The starting design was a 69-residue minibinder with three helices, modelled against pyruvate synthase from Chloroflexota.

Target: MLNVGRRSNLDTQLPIEVRWHGRGGQGVVTASRILASAALKGGYYLQSLPDFGAERSGAPIAAYTRISETPPIDRGPVYEPDAVIVLDASLIGQVDVETGLTPAGTIIVNTDDPNAPALRRLKLTVGQQLWTVDASQIAVSLIKRNVPNTPILGVFARSVPVLDIDTMSHALEELMSETFPPPIVKANLKALQLGHDNAVKVEVAANV

Starting binder: SDDDEGSEEGAAKVDMAMKYLIRMLVVDPSKVPEKVLDYQREQLREQVKDPEYRKRIYKEAQEYFESKQ

The end of its first helix and the following loop lay against target Ser37, Leu40 and Glu178. Its second helix ran along the target's Tyr45–Leu46 strand, and its third reached target Phe52. All structures here were predicted, and the binding outcomes were computed from them rather than measured.

## Mutant 1

Binder Val27, against target Glu174 and Glu178, became Pro, and Lys35, grazing target Tyr45, became Arg. The pair was predicted to bind more tightly and became the current lead. Pro27 also reached target Leu175 and may have stiffened the loop, while Arg35 still only grazed Tyr45. Neither substitution was tested alone.

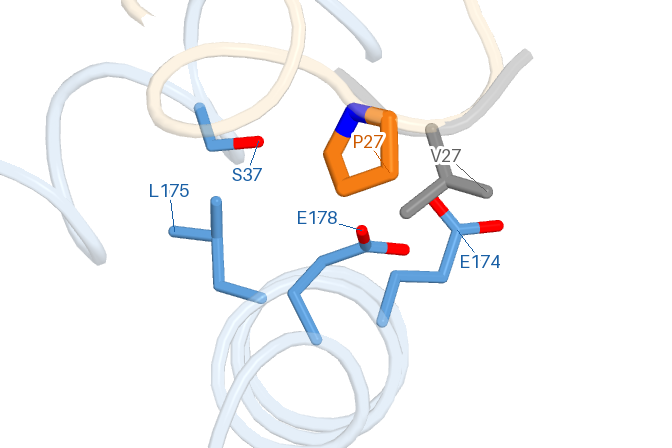
Val27 to Pro near target Glu174, Leu175 and Glu178, with the old side chain gray, the new one orange and target residues blue. Each close-up shows one of several predicted models, with close polar atoms joined by dashes; the discussion ignores those that don't recur across predictions.

## Mutant 2

Tyr39 went to Phe and Gln40 to Asn. Tyr39 had touched target Tyr45, Pro71 and Pro72, and Gln40 target Leu40 and Leu46; they hydrogen-bonded to the Pro72 and Leu46 backbones, respectively. The computed outcome was a steep decline, with no reliable placement. Removing the hydroxyl and shortening the amide's reach could have broken both bonds.

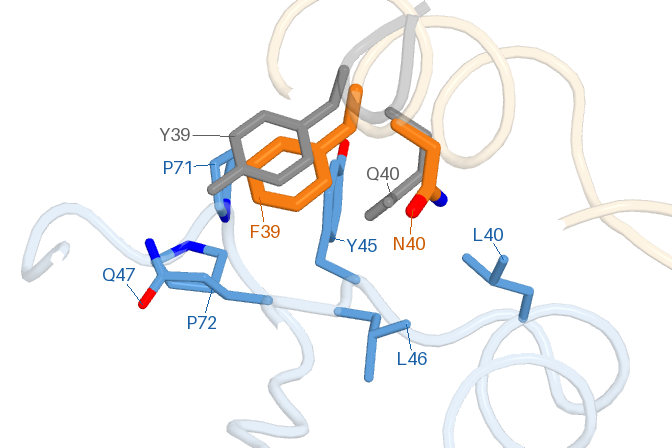
Tyr39 to Phe and Gln40 to Asn, overlaid on the earlier pose near target Leu46 and Pro72.

## Mutant 3

Gln40, bonded to target Leu46, became Phe, and Tyr53, brushing target Arg33, became Trp. Predicted binding was far lower, and the pose was uncertain. Phe cannot make glutamine's hydrogen bond, though the larger Trp may also have mattered.

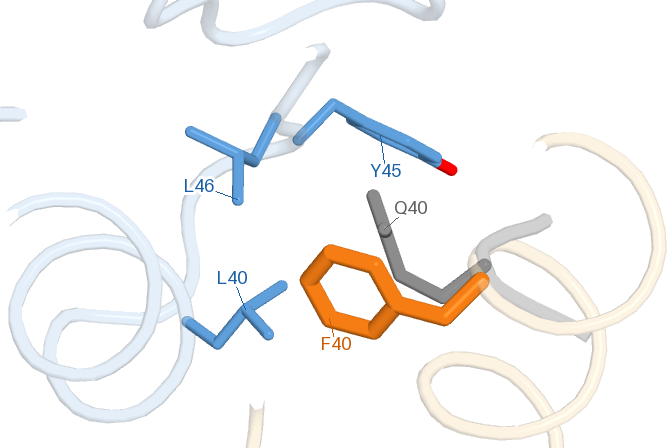
Gln40 to Phe, overlaid on the earlier pose near target Leu40, Tyr45 and Leu46.

## Mutant 4

Gln43, hydrogen-bonded to target Arg75, became Leu. Per the model, this probably raised affinity, and it was carried forward. Leu43 rested against target Gln47 and Arg75, suggesting that covering their carbon stems was worth more than the hydrogen bond, even with two contacts lost elsewhere.

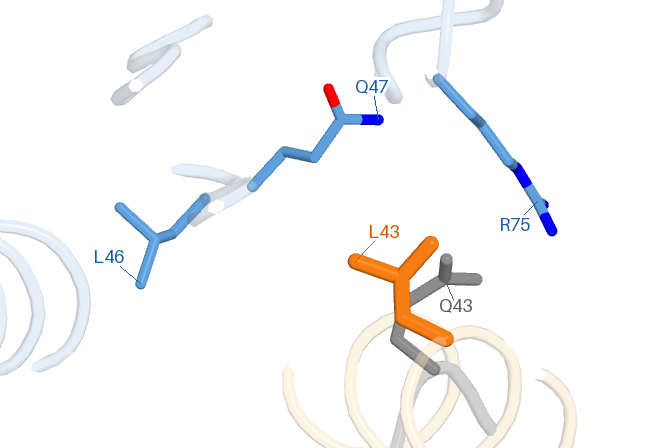
Gln43 to Leu beside target Leu46, Gln47 and Arg75.

## Mutant 5

Gln40, bonded to target Leu46, became Met, and binder Gln47, skimming target Ser48 and Asp51, became Tyr. These substitutions were expected to make the binder much less potent, and it had no dependable pose. Met resembles Gln in length but lacks its amide, one possible explanation.

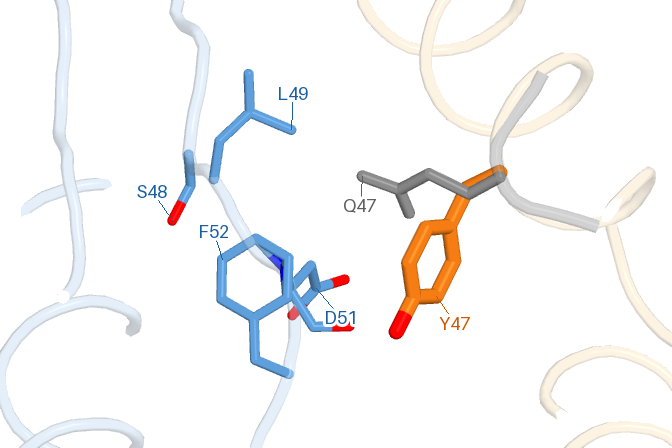
Binder Gln47 to Tyr, overlaid on the earlier pose near target Ser48 and Asp51.

## Mutant 6

Leu21 went to Phe, Leu25 to Lys and Glu46 to Asp. Leu21 had no steady partner, Leu25 touched target Leu40 and bonded through backbone to target Ser37, and Glu46 grazed target Arg75. The trio was predicted to bind far more tightly and became the current lead.

Asp46 formed a salt bridge with Arg75, Lys25 kept leucine's contacts, and Phe21 brushed target Asp51. Binder Tyr39 and Tyr53 also gained contacts with target Gln47 and Asp51, respectively. The salt bridge plausibly helped, but the credit could not be divided.

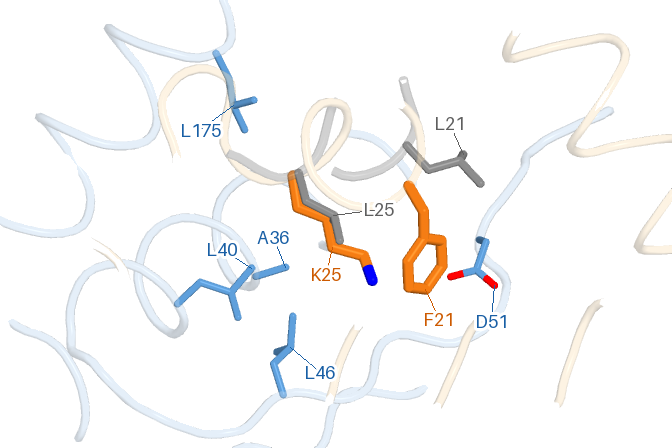
Leu25 to Lys and Leu21 to Phe near target Ala36, Leu40 and Asp51.

## Mutant 7

Phe21, brushing target Asp51, became Leu; Arg35, now hydrogen-bonded to target Tyr45, became Lys; and Gln40, bonded to target Leu46, became His. Modelled binding declined sharply, without a trustworthy pose. Histidine's ring may not have reproduced glutamine's geometry, although the two reversions clouded that reading.

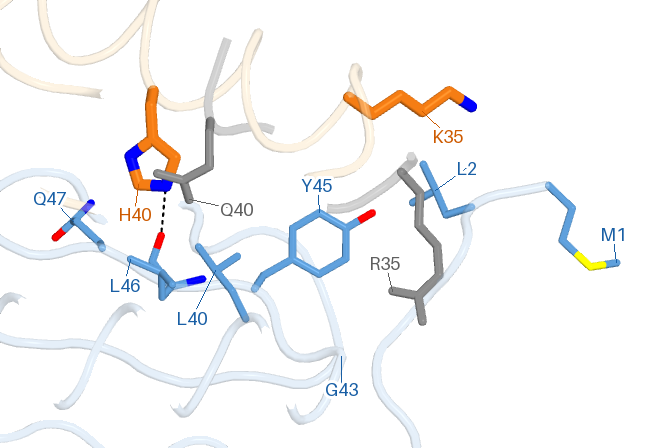
Gln40 to His and Arg35 to Lys near target Leu40, Tyr45 and Leu46.

## Mutant 8

Tyr53, which touched target Asp51 and Phe52 and hydrogen-bonded to Asp51, became Phe. Computed binding was lower. The ring stayed against Phe52 but lost Asp51, so the hydroxyl apparently served as a useful donor to that carboxylate.

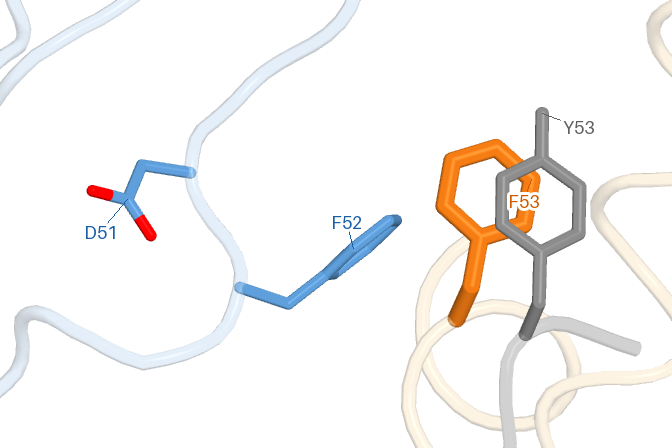
Tyr53 to Phe beside target Asp51 and Phe52.

## Mutant 9

Tyr39 became Ile. It had lain against target Tyr45, Gln47, Pro71 and Pro72, hydrogen-bonding to Gln47 and the Pro72 backbone. Per the model, affinity probably fell a long way, and no convincing pose emerged. A short, branched side chain presumably could neither span this patch nor supply its polar bonds.

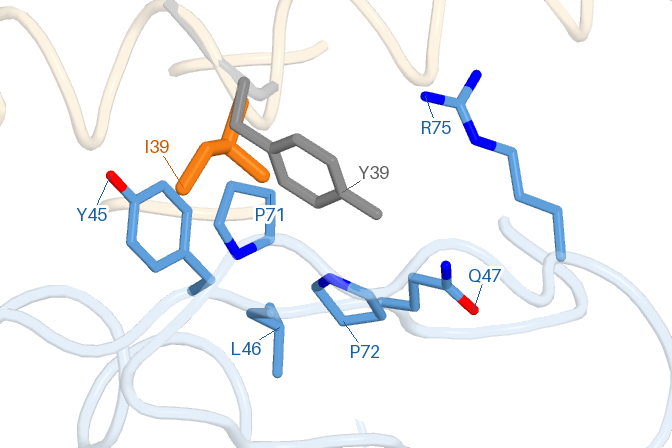
Tyr39 to Ile, overlaid on the earlier pose near target Tyr45, Gln47, Pro71 and Pro72.

## Mutant 10

Asp28, close to the like charge of target Glu174, became Gly. This was expected to leave the binder far less potent. Gly28 just reached target Lys41, while binder Lys25, Pro27 and Tyr39 each lost a contact. Added loop flexibility may have outweighed any relief from repulsion.

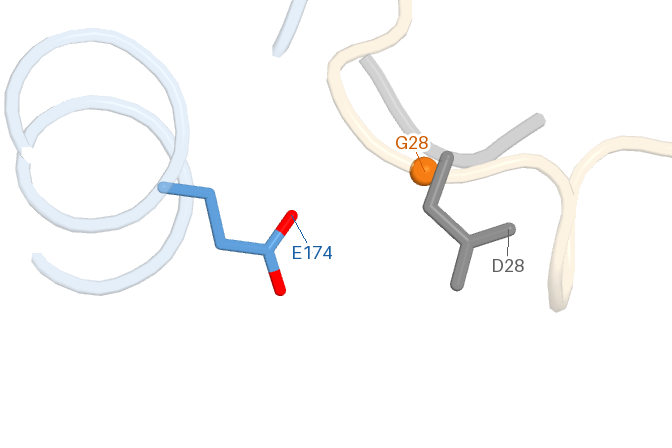
Asp28 to Gly near target Glu174.

## Mutant 11

Pro27 went to Tyr, Tyr39 to Asp and Arg56 to Trp. They had touched the target's Glu174–Glu178 stretch, Tyr45/Pro72 patch and Phe52, respectively. The mutant was predicted to bind far more loosely and could not be placed reliably. Given the Ile result, losing Tyr39 might have been enough.

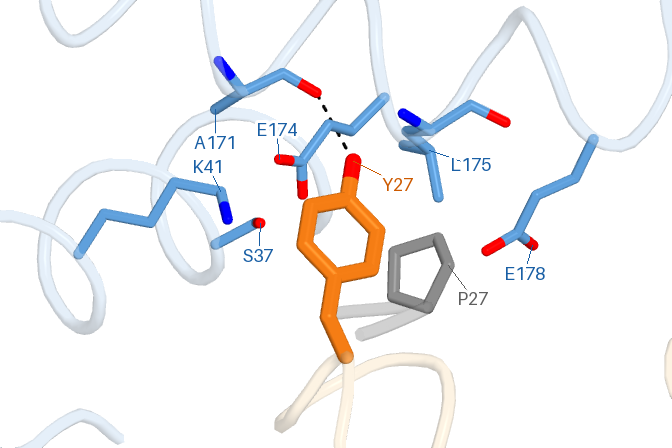
Pro27 to Tyr near target Glu174, Leu175 and Glu178.

## Mutant 12

Lys31, which had no steady target partner, became Asp. The computed outcome was an improvement, making this the current lead. Asp31 formed a salt bridge with target Lys41, so the charge reversal likely complemented a positive spot. Binder Asp28 also regained a backbone hydrogen bond to Lys41, and Arg56 paired with target Glu55.

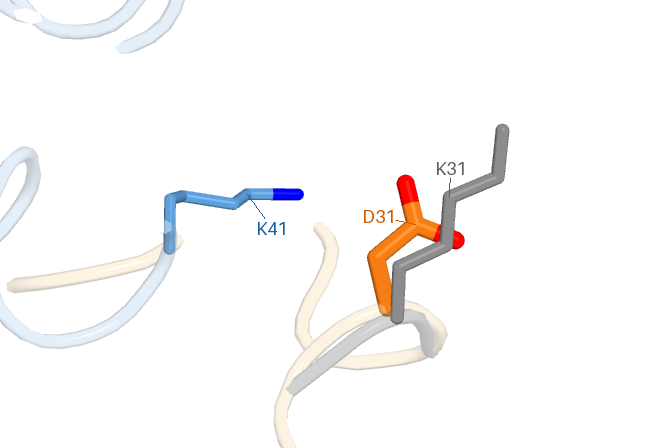
Lys31 to Asp beside target Lys41.

## Mutant 13

Gln40, touching target Leu40 and bonded to the Leu46 backbone, became Glu. Predicted binding was much lower. Glu40 kept the Leu40 contact but lost the hydrogen bond. With shape nearly unchanged, the likely cause was that a carboxylate cannot donate to a backbone carbonyl as an amide can.

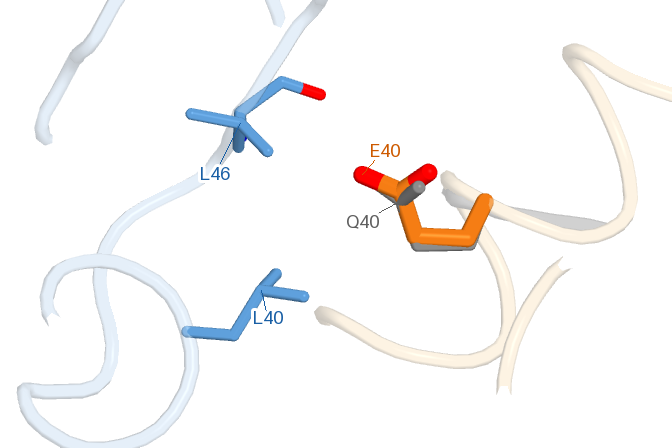
Gln40 to Glu beside target Leu40 and Leu46.

## Mutant 14

Arg35, resting on target Tyr45, became Phe, and Tyr39, spanning target Tyr45 to Pro72, became Ile. Per the model, affinity probably dropped steeply, and the pose was unresolved. Ile39 had already done this alone, so Phe35 evidently offered no rescue.

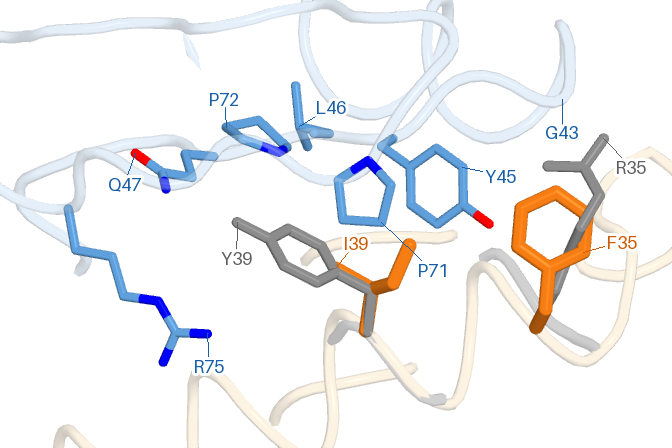
Tyr39 to Ile and Arg35 to Phe, overlaid on the earlier pose near target Tyr45 and Pro72.

## Mutant 15

Pro27, against target Glu174, Leu175 and Glu178, became His, and Asp31, paired with target Lys41, became Trp. The binder was expected to be much less potent and had no credible placement. Losing proline's rigidity, the salt bridge or both could have been responsible.

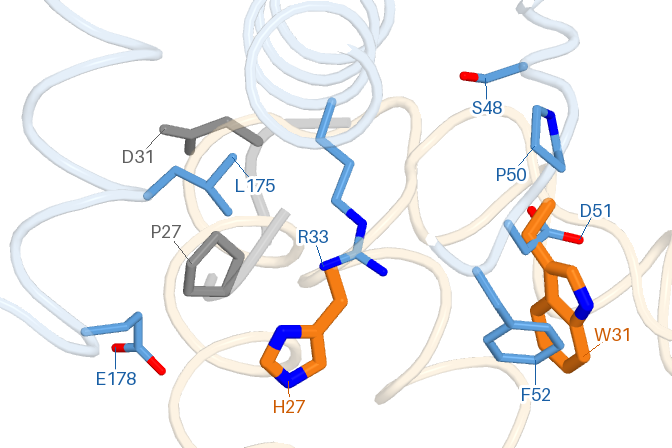
Pro27 to His and Asp31 to Trp, overlaid on the earlier pose with target Leu175 and Glu178 drawn.

## Mutant 16

Lys25, contacting target Ala36, Ser37 and Leu40, became Ile, and Arg35, on target Tyr45, became Gln. The pair was predicted to bind far more loosely. Ile25 kept those contacts, but Gln35 only skimmed Tyr45, and binder Met24 and Tyr53 lost target Asp51. The contacts did not reveal which substitution was responsible.

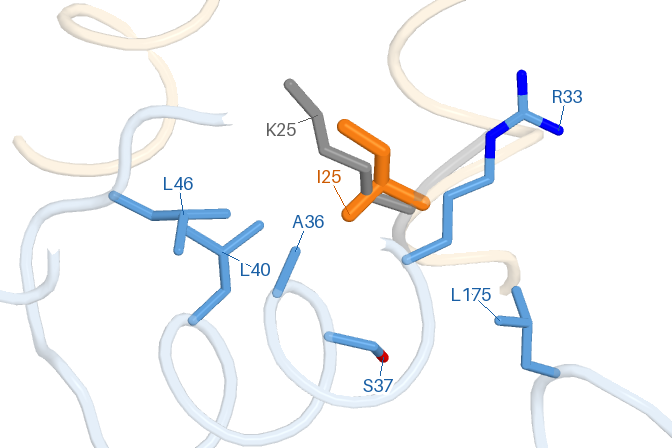
Lys25 to Ile near target Ala36, Ser37 and Leu40.

## Mutant 17

Lys25, against target Ala36 and Leu40, became Arg; Pro33, against target Gly43, became Ala; and Ile57, against target Phe52, became Val. Modelled binding declined greatly, with no clear pose. Two contacting side chains shrank while another grew, leaving the cause open.

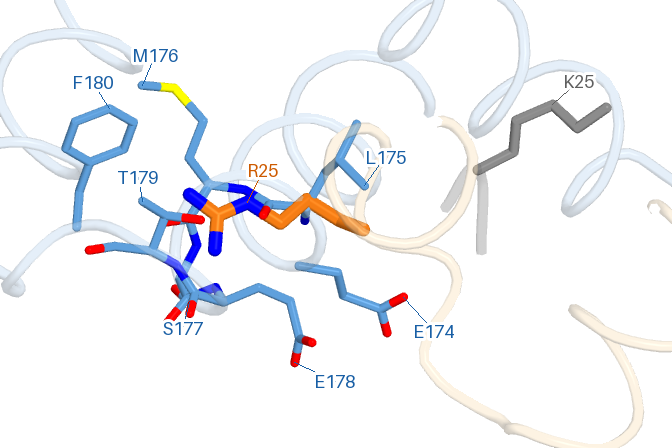
Lys25 to Arg, overlaid on the earlier pose with target Glu174 through Phe180 drawn.

## What the predictions favored

Mutant 12 was the best overall, with a confidently modelled interface and far better predicted binding than the start. It carried Phe21, Lys25, Pro27, Asp31, Arg35, Leu43 and Asp46.

Final binder: SDDDEGSEEGAAKVDMAMKYFIRMKVPDPSDVPERVLDYQRELLRDQVKDPEYRKRIYKEAQEYFESKQ

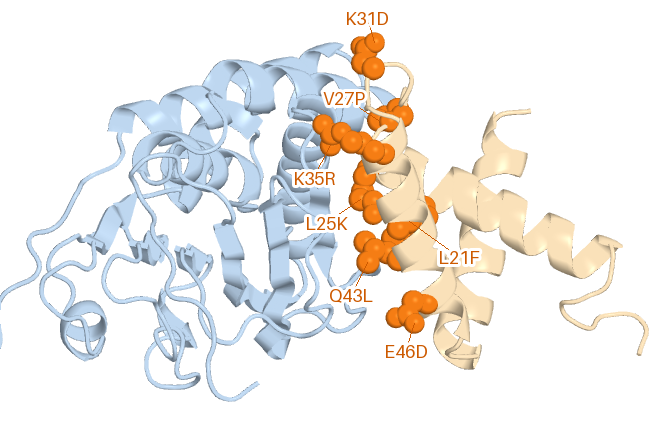
The final complex, with the target pale blue, the binder pale orange and side chains that differ from the start as orange spheres.

The predictions favored a core of binder Tyr39, whose ring and hydroxyl engaged the target's Tyr45/Gln47/Pro72 patch, and Gln40, whose amide reached the target's Leu46 backbone. Around it, they favored nonpolar Leu43 against target Gln47 and Arg75, an acid at 31 facing target Lys41, and Tyr53 bonding to target Asp51. Pro27 against target Leu175, Lys25 by target Leu40, Arg35 on target Tyr45 and Asp46 opposite target Arg75 also belonged to the favored design, though none was tested alone.

The changes to avoid were glycine at 28, removing the hydroxyl at 53 and, above all, replacing Tyr39 or Gln40, since every mutant that altered either was predicted to bind far worse.